Client: The target is an XRE family transcriptional regulator from Thermodesulfobacteriota.

Target sequence: MSVQILEHEGRPAFALMPIEEYERLVAALEDAHDAATIEEFYRRLVSGEEETFPAEVVDRLLAGEHPVRVLRSHRGMTLQQVADACGVTNSHISQIEKGKRSMSTELLKKMAEALRVDAEMLL

Starting binder sequence: LRRRRVLGLMLEQSREVNVFLMPDPRAPEPSPAQAVEAHRRAKEIVGDPYPLYVTVRILKRILRAR

This is the structural model for those sequences.
């Protein structure tokens, strides 16, 4: 590293370096920050604190499939399993998934618990 | 492709197997529309042979665009 230190009143005040060295240092710092971010992500992923969803789930949601349907399928749960967990009928869950019936606030909370997602993901 | 930024998100490939789209903590949170576009671009960058995964935080942003 070829750095010139410029003093002001006997104290180091400025550093001069070729612009290419400056750009390299900035890039190295960003790489270090990114590495720390990624390391924390993998730590959270391994510990179970971080959850991810495959692109297919995202695509189904963007295509307009009901979130309950998509996330229930992702969890590998039957209509009956969700219905039992929520204290409603199989037909009730089916109607929600088809957009023929809305969820009360109470049912939304039970559904979120059953599917292990935040309630906002079901709206 | 090992690490790339896409509209304020980080795209990371785990030892050439799984690819993850995750938040960049040093960037502003993307709008719902930007999150949808980032997902689209990530799929283009990754291609078909690699599984792409999205974190919950990004999925929530995408859902708000619906």
């Amino acid at each position: 590293m070829s750095v010139q230190i410029l003093e002001h009143e006997g104290r180091p005040a400025f550093a001069l370096m070729p612009i290419e060295e400056y750009e390299r240092l900035v890039a190295a710092l960003e790489d270090a920050h990114d590495a720390a971010t990624i390391e924390e992500f993998y730590r959270r992923l391994v510990s179970g604190e971080e959850e991810t969803f495959p692109a297919e789930v995202v695509d189904r949601l963007l295509a307009g499939e009901h979130p309950v349907r998509v996330l229930r399928s992702h969890r590998g749960m039957t209509l009956q399993q969700v219905a039992d967990a929520c204290g409603v009928t199989n037909s009730h869950i089916s109607q929600i998934e088809k957009g023929k019936r809305s969820m009360s606030t109470e049912l939304l909370k039970k559904m979120a618990e059953a599917l292990r997602v935040d309630a906002e993901m079901l709206l | 492709l090992r690490r790339r930024r896409v509209l304020g998100l980080m795209l990371e490939q785990s030892r050439e197997v799984n690819v993850f789209l995750m938040p960049d903590p040093r960037a502003p949170e993307p709008s719902p529309a930007q999150a949808v576009e980032a997902h689209r671009r990530a799929k283009e960058i990754v291609g078909d042979p690699y599984p792409l995964y999205v974190t919950v935080r990004i999925l929530k942003r995408i859902l708000r665009a619906r």

Consultant: Both the complexes and the binding outcomes drawn from them are computed predictions, not measurements.

Client: What does the binder mutation T55A do?

Consultant: Computed binding goes down sharply. The binder's strand residue T55 only grazes target F41, E50, E51 and T52, yet the alanine variant cannot be placed reliably. Those contacts hardly explain the loss; threonine's preference for strands may matter.

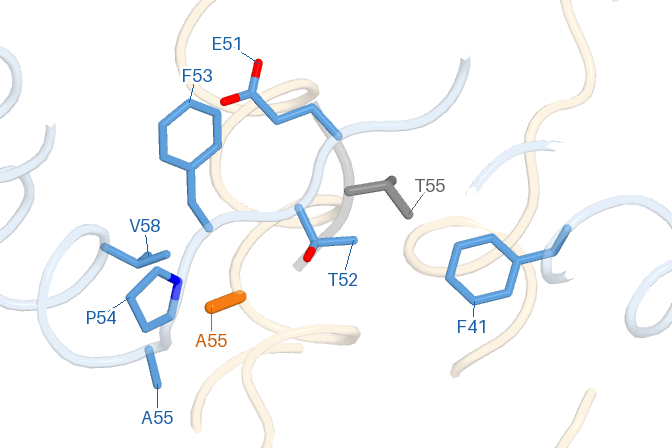
T55A overlaid on the baseline pose near target F41, E51 and T52, with the old side chain gray, the new one orange and target residues blue. Throughout, dashed lines are the polar contacts of just the one model drawn; only those that persist from model to model count as bonds in the text.

Client: And V36G, in the binder's first helix?

Consultant: It is inferior by the score. Valine rests against target L62, whereas glycine makes no lasting contact and may loosen the helix. Binder L63 also loses target M121.

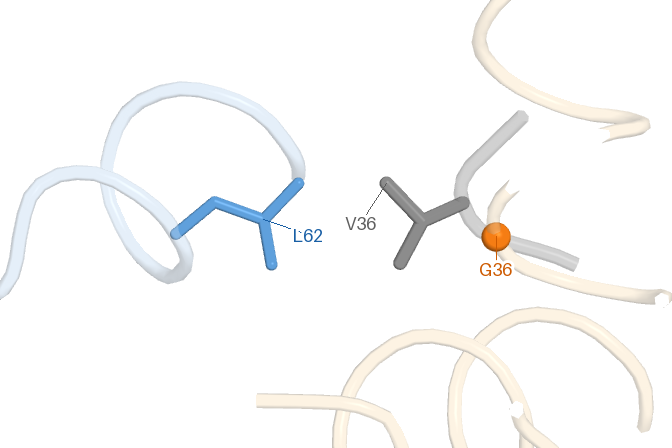
V36G beside target L62.

Client: What about H39Y, one turn along?

Consultant: Computed binding goes up, and this becomes the baseline. Histidine touches target A55 and V58 and hydrogen-bonds to D59. Tyrosine keeps all that, adding packing against target D59 and L62 and a hydrogen bond to the A55 backbone. Its longer, hydroxyl-tipped side chain seems to suit this partly greasy, partly polar patch.

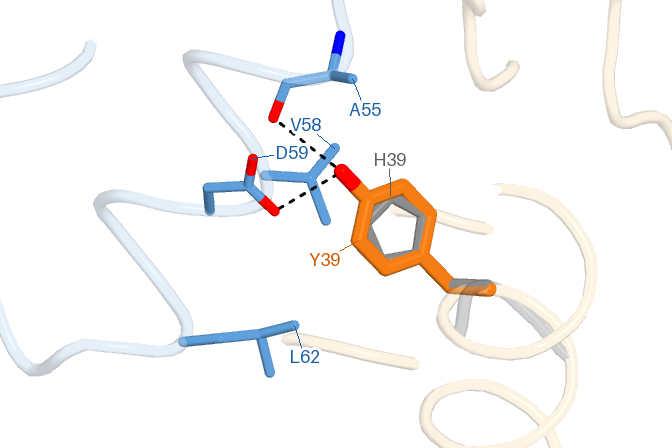
H39Y among target A55, V58, D59 and L62.

Client: How do R5E, Q13W and L59G fare together?

Consultant: They are far inferior by the score, with no dependable pose. In the baseline, binder R5 forms a salt bridge with target D34, Q13 grazes target Y42, and L59 nestles against target F53, V58, L61 and M121. Emptying that hydrophobic site is a plausible cause, though this round cannot isolate it.

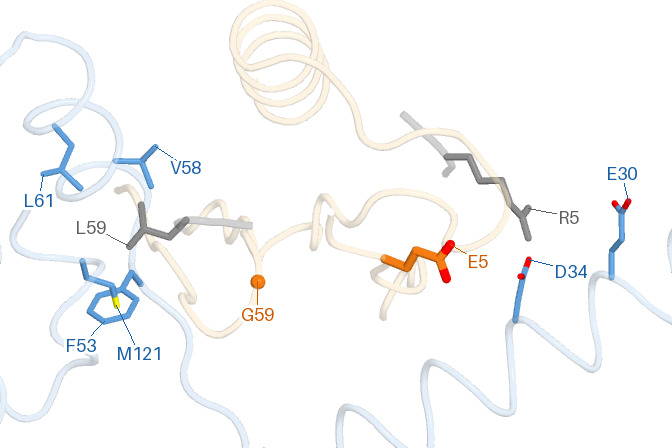
L59G and R5E overlaid on the baseline pose near target D34, F53 and M121.

Client: What happens with S14D, F20Y and V56R?

Consultant: The trio is superior by the score, and all three join the baseline. At the start of the binder's second helix, R56 keeps valine's backbone hydrogen bond to target E51 and packing on F53. It adds salt bridges to target E51 and D118, contact with M121 and a hydrogen bond to the R116 backbone, though it approaches positive R75. Binder D14 and Y20 both give up target Y42, while Y20 retains target F41, L45 and T52. Arginine's reach toward the acids may help, but the credit belongs to the set.

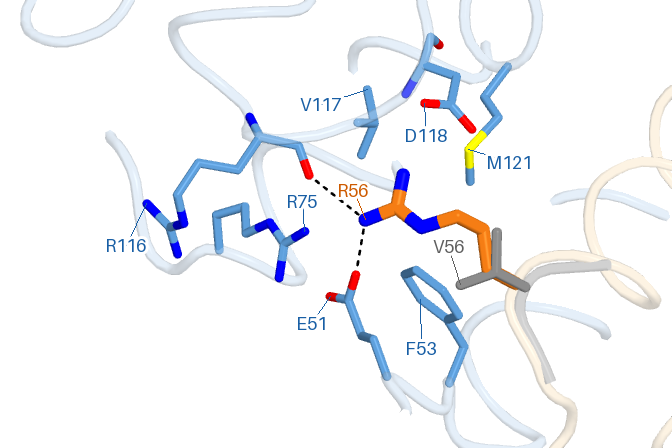
V56R among target E51, F53, R75, R116, D118 and M121.

Client: And E12Y, M22Q and T55Y?

Consultant: Computed binding holds about steady, so the baseline stays. Binder Y12 gains target I38, and Y55 adds target T52 and a hydrogen bond to the F41 backbone. However, Q22 loses methionine's contact with target T37, and binder L9, L11 and Y20 leave target F41. The gains and losses may cancel.

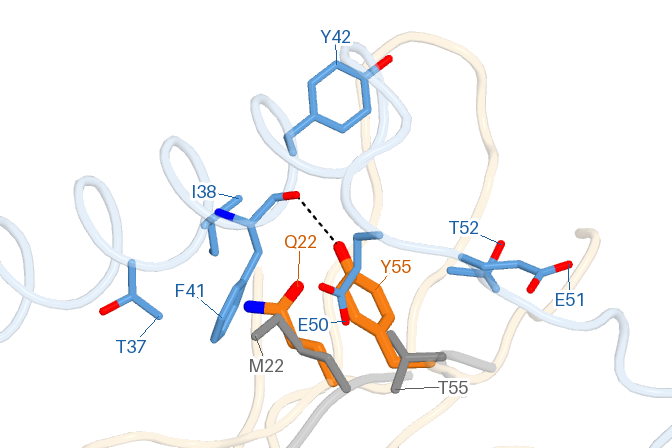
T55Y and M22Q near target T37, F41, E50 and T52.

Client: What comes of V54N, R56F and L63V?

Consultant: Computed binding falls steeply, and no trustworthy complex emerges. Binder V54 ordinarily pairs backbones with target F53 and touches V58, while binder L63 covers target L61, P67 and M121. The mutations make one hydrophobic residue polar, shorten another and remove R56's charge; any could contribute.

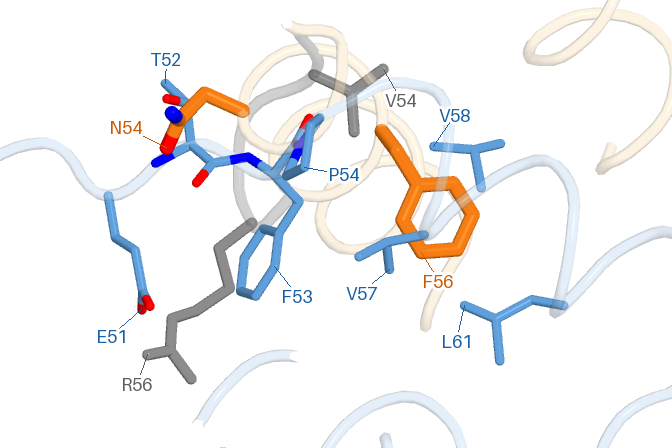
R56F and V54N overlaid on the baseline pose near target E51, F53 and V58.

Client: How about Q13E, T55V and R66N?

Consultant: That round is inferior by the score. Binder position 13 stays marginal, and V55 keeps threonine's contacts with target F41 and E50. The binder's terminal R66 hydrogen-bonds to the backbone of target L61 and E65 and lies against L61 and P67. The shorter asparagine loses all of this, possibly explaining the decline.

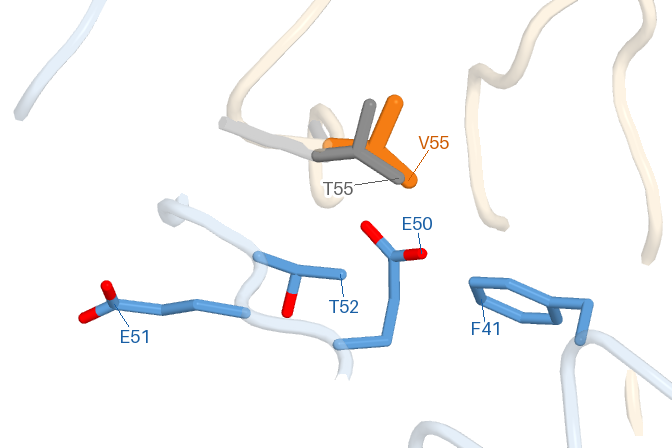
T55V beside target F41, E50, E51 and T52.

Client: What do L9E, K43G and K60R give?

Consultant: Computed binding goes down. Binder R60 adds a salt bridge to target E120 alongside the one to D118, but E9 loses leucine's contact with target F41, and G43 loses lysine's bridge to target D59. The extra charge pairing apparently cannot compensate.

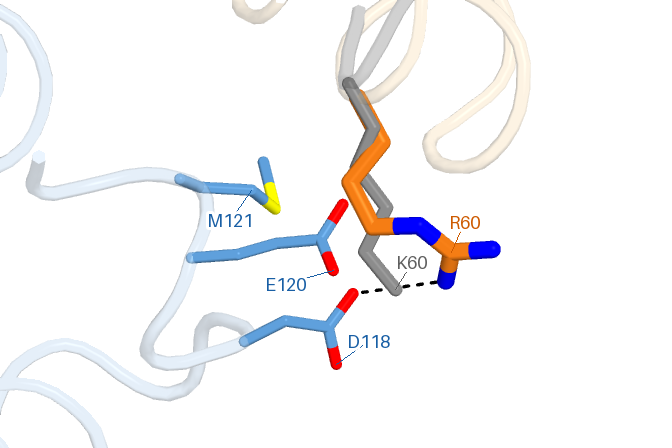
K60R beside target D118, E120 and M121.

Client: And L9E with Q13W and L52R?

Consultant: By the score, that is far inferior. Binder position 9 again loses target F41, as does L11, and W13 finds no stable partner. R52 preserves leucine's backbone hydrogen bond to target A55. Uncovering target F41 may hurt, but the contacts don't fully explain so large a drop.

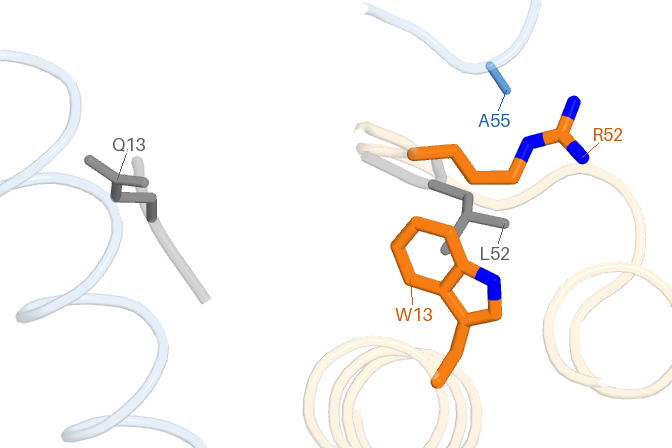
L52R and Q13W with target A55, the old binder overlaid on the new pose.

Client: What about Q13F, Y39L and L52M?

Consultant: Computed binding goes far down, leaving the binder's placement uncertain. Leucine cannot supply Y39's hydrogen bonds to target A55 and D59. That is a reasonable suspect, since binder Q13 is peripheral and L52 contacts the target through its backbone, but the mutations aren't separated.

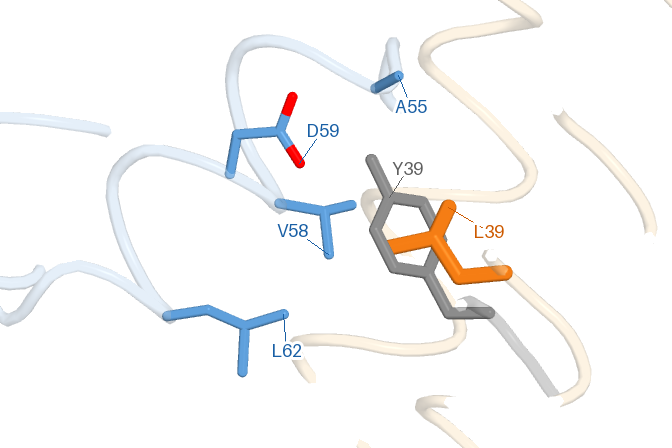
Y39L overlaid on the baseline pose near target A55, V58, D59 and L62.

Client: How does L59H do alone?

Consultant: It is about level by the score and isn't kept. Histidine meets target F53, L61 and M121 just as leucine does, suggesting that a somewhat polar ring can fill this space.

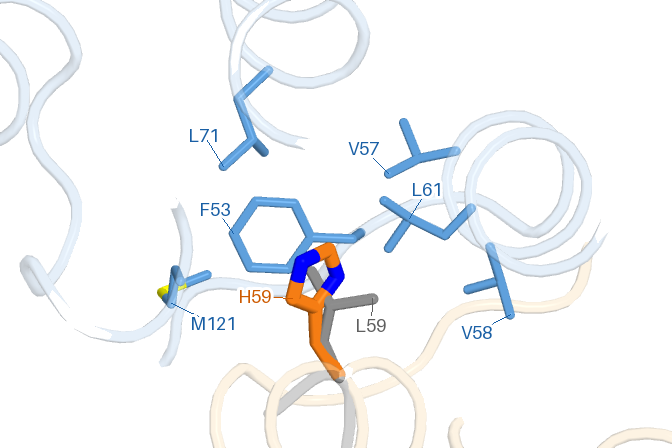
L59H among target F53, L61 and M121.

Client: And L11I, Y20E and L52R?

Consultant: There is a large drop in computed binding. In the binder's second strand, Y20 lies against target F41, L45 and T52; glutamate trades that for a hydrogen bond to target Y42. Binder positions 9 and 11 also lose target F41, while R52 keeps the backbone pairing. Lost hydrophobic cover is plausible, although L52R, shared with another large loss, may contribute.

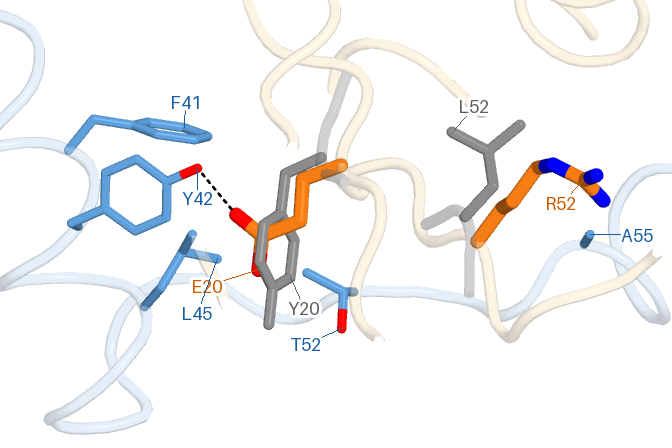
Y20E and L52R near target F41, Y42, L45, T52 and A55.

Client: What does L63M change?

Consultant: Computed binding is essentially unchanged, and leucine stays. Both side chains contact target L61, P67 and M121, consistent with their similar size and greasiness.

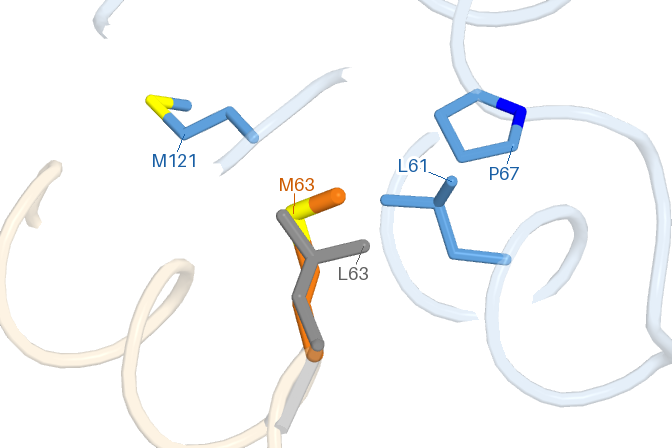
L63M against target L61, P67 and M121.

Client: What follows from L7V, Y39H and I62D?

Consultant: The variant is far inferior by the score and has no convincing pose. Binder L7 only brushes target T37, but Y39H undoes an earlier gain, and I62D puts a charge where isoleucine meets target V58 and L62. Both of those changes could be costly.

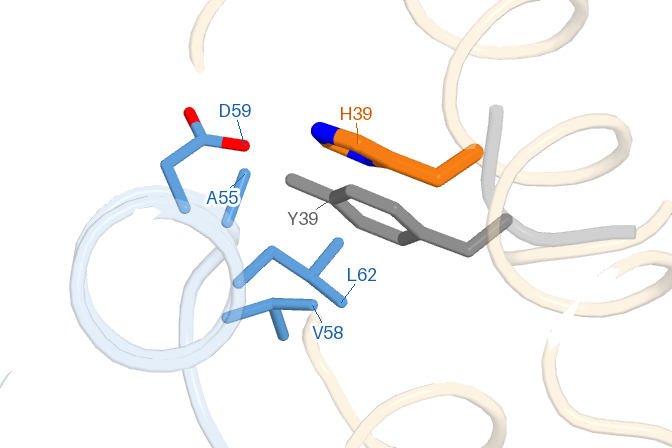
Y39H overlaid on the baseline pose near target A55, V58, D59 and L62.

Client: And L7M, Q13E and K60E?

Consultant: Computed binding hardly moves, so none is adopted. Binder M7 settles against target T37, and E13 remains marginal. E60 still touches target M121 but replaces lysine's salt bridge to D118 with neighboring like charges; binder R56 loses its bridge there too. These bridges seem dispensable, unless the new packing offsets their loss.

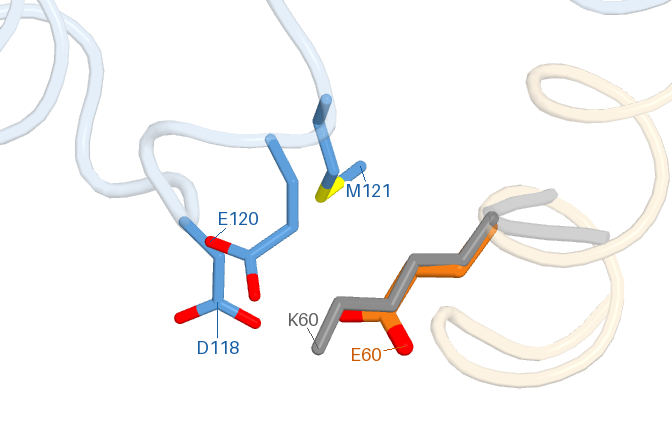
K60E beside target D118, E120 and M121.

Client: What about K43E?

Consultant: It roughly ties with the baseline by the score, and lysine remains. The salt bridge to target D59 gives way to two nearby acids, suggesting this pair contributes little, perhaps because water screens it.

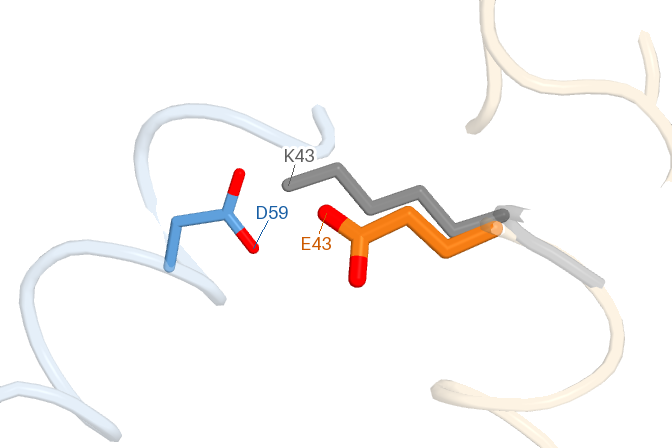
K43E beside target D59.

Client: And Y39E?

Consultant: Computed binding goes down heavily. Glutamate still touches target V58 but loses tyrosine's hydrogen bonds and its packing on target A55 and L62, and sits near negative D59. Since K43E is tolerated near that same acid, the lost fit probably matters more than repulsion alone.

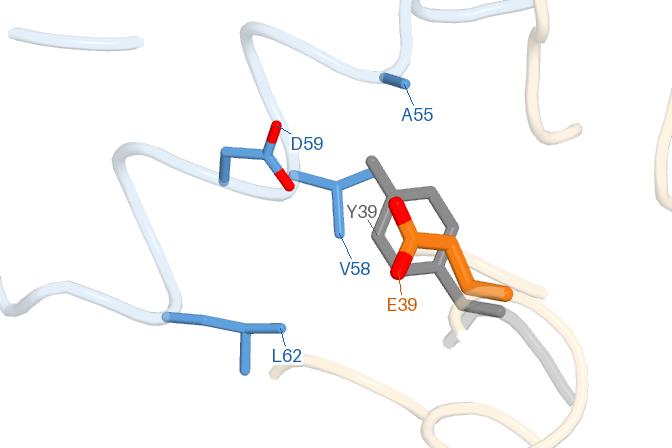
Y39E among target A55, V58, D59 and L62.

Client: Which design is best overall?

Consultant: The one carrying S14D, F20Y, H39Y and V56R. Its computed binding is far above the start's, and its interface is confidently predicted.

Final binder sequence: LRRRRVLGLMLEQDREVNVYLMPDPRAPEPSPAQAVEAYRRAKEIVGDPYPLYVTRRILKRILRAR

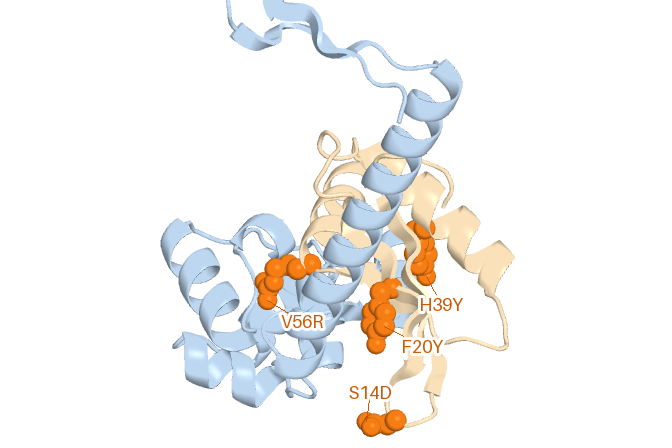
The whole final complex, with the target pale blue, the binder pale orange and side chains that differ from the start as orange spheres.

Client: What does this target want from a binder?

Consultant: Most clearly, the predictions favor tyrosine at binder position 39, combining packing with hydrogen bonds to target A55 and D59. They also favor backbone pairing from binder positions 52, 54 and 56 to target A55, F53 and E51, with threonine over alanine at binder position 55. Arginine at 56 suits the nearby acids, though its support comes from combined mutations.

The favored design covers two hydrophobic patches. Binder L9, L11, Y20 and M22 gather around target F41, while binder V36, V54, L59, I62 and L63 cover target F53, V58, L61, L62 and M121, with binder R66 at the edge. Histidine at 59 and methionine at 63 are tolerated, and the salt bridges from binder positions 43 and 60 appear secondary.

The predictions argue directly against glycine at binder position 36, glutamate at 39 and alanine at 55. Less certainly, from combined mutations, they disfavor acids at 9, 20 or 62, arginine at 52, glycine at 59 and asparagine at 54 or 66.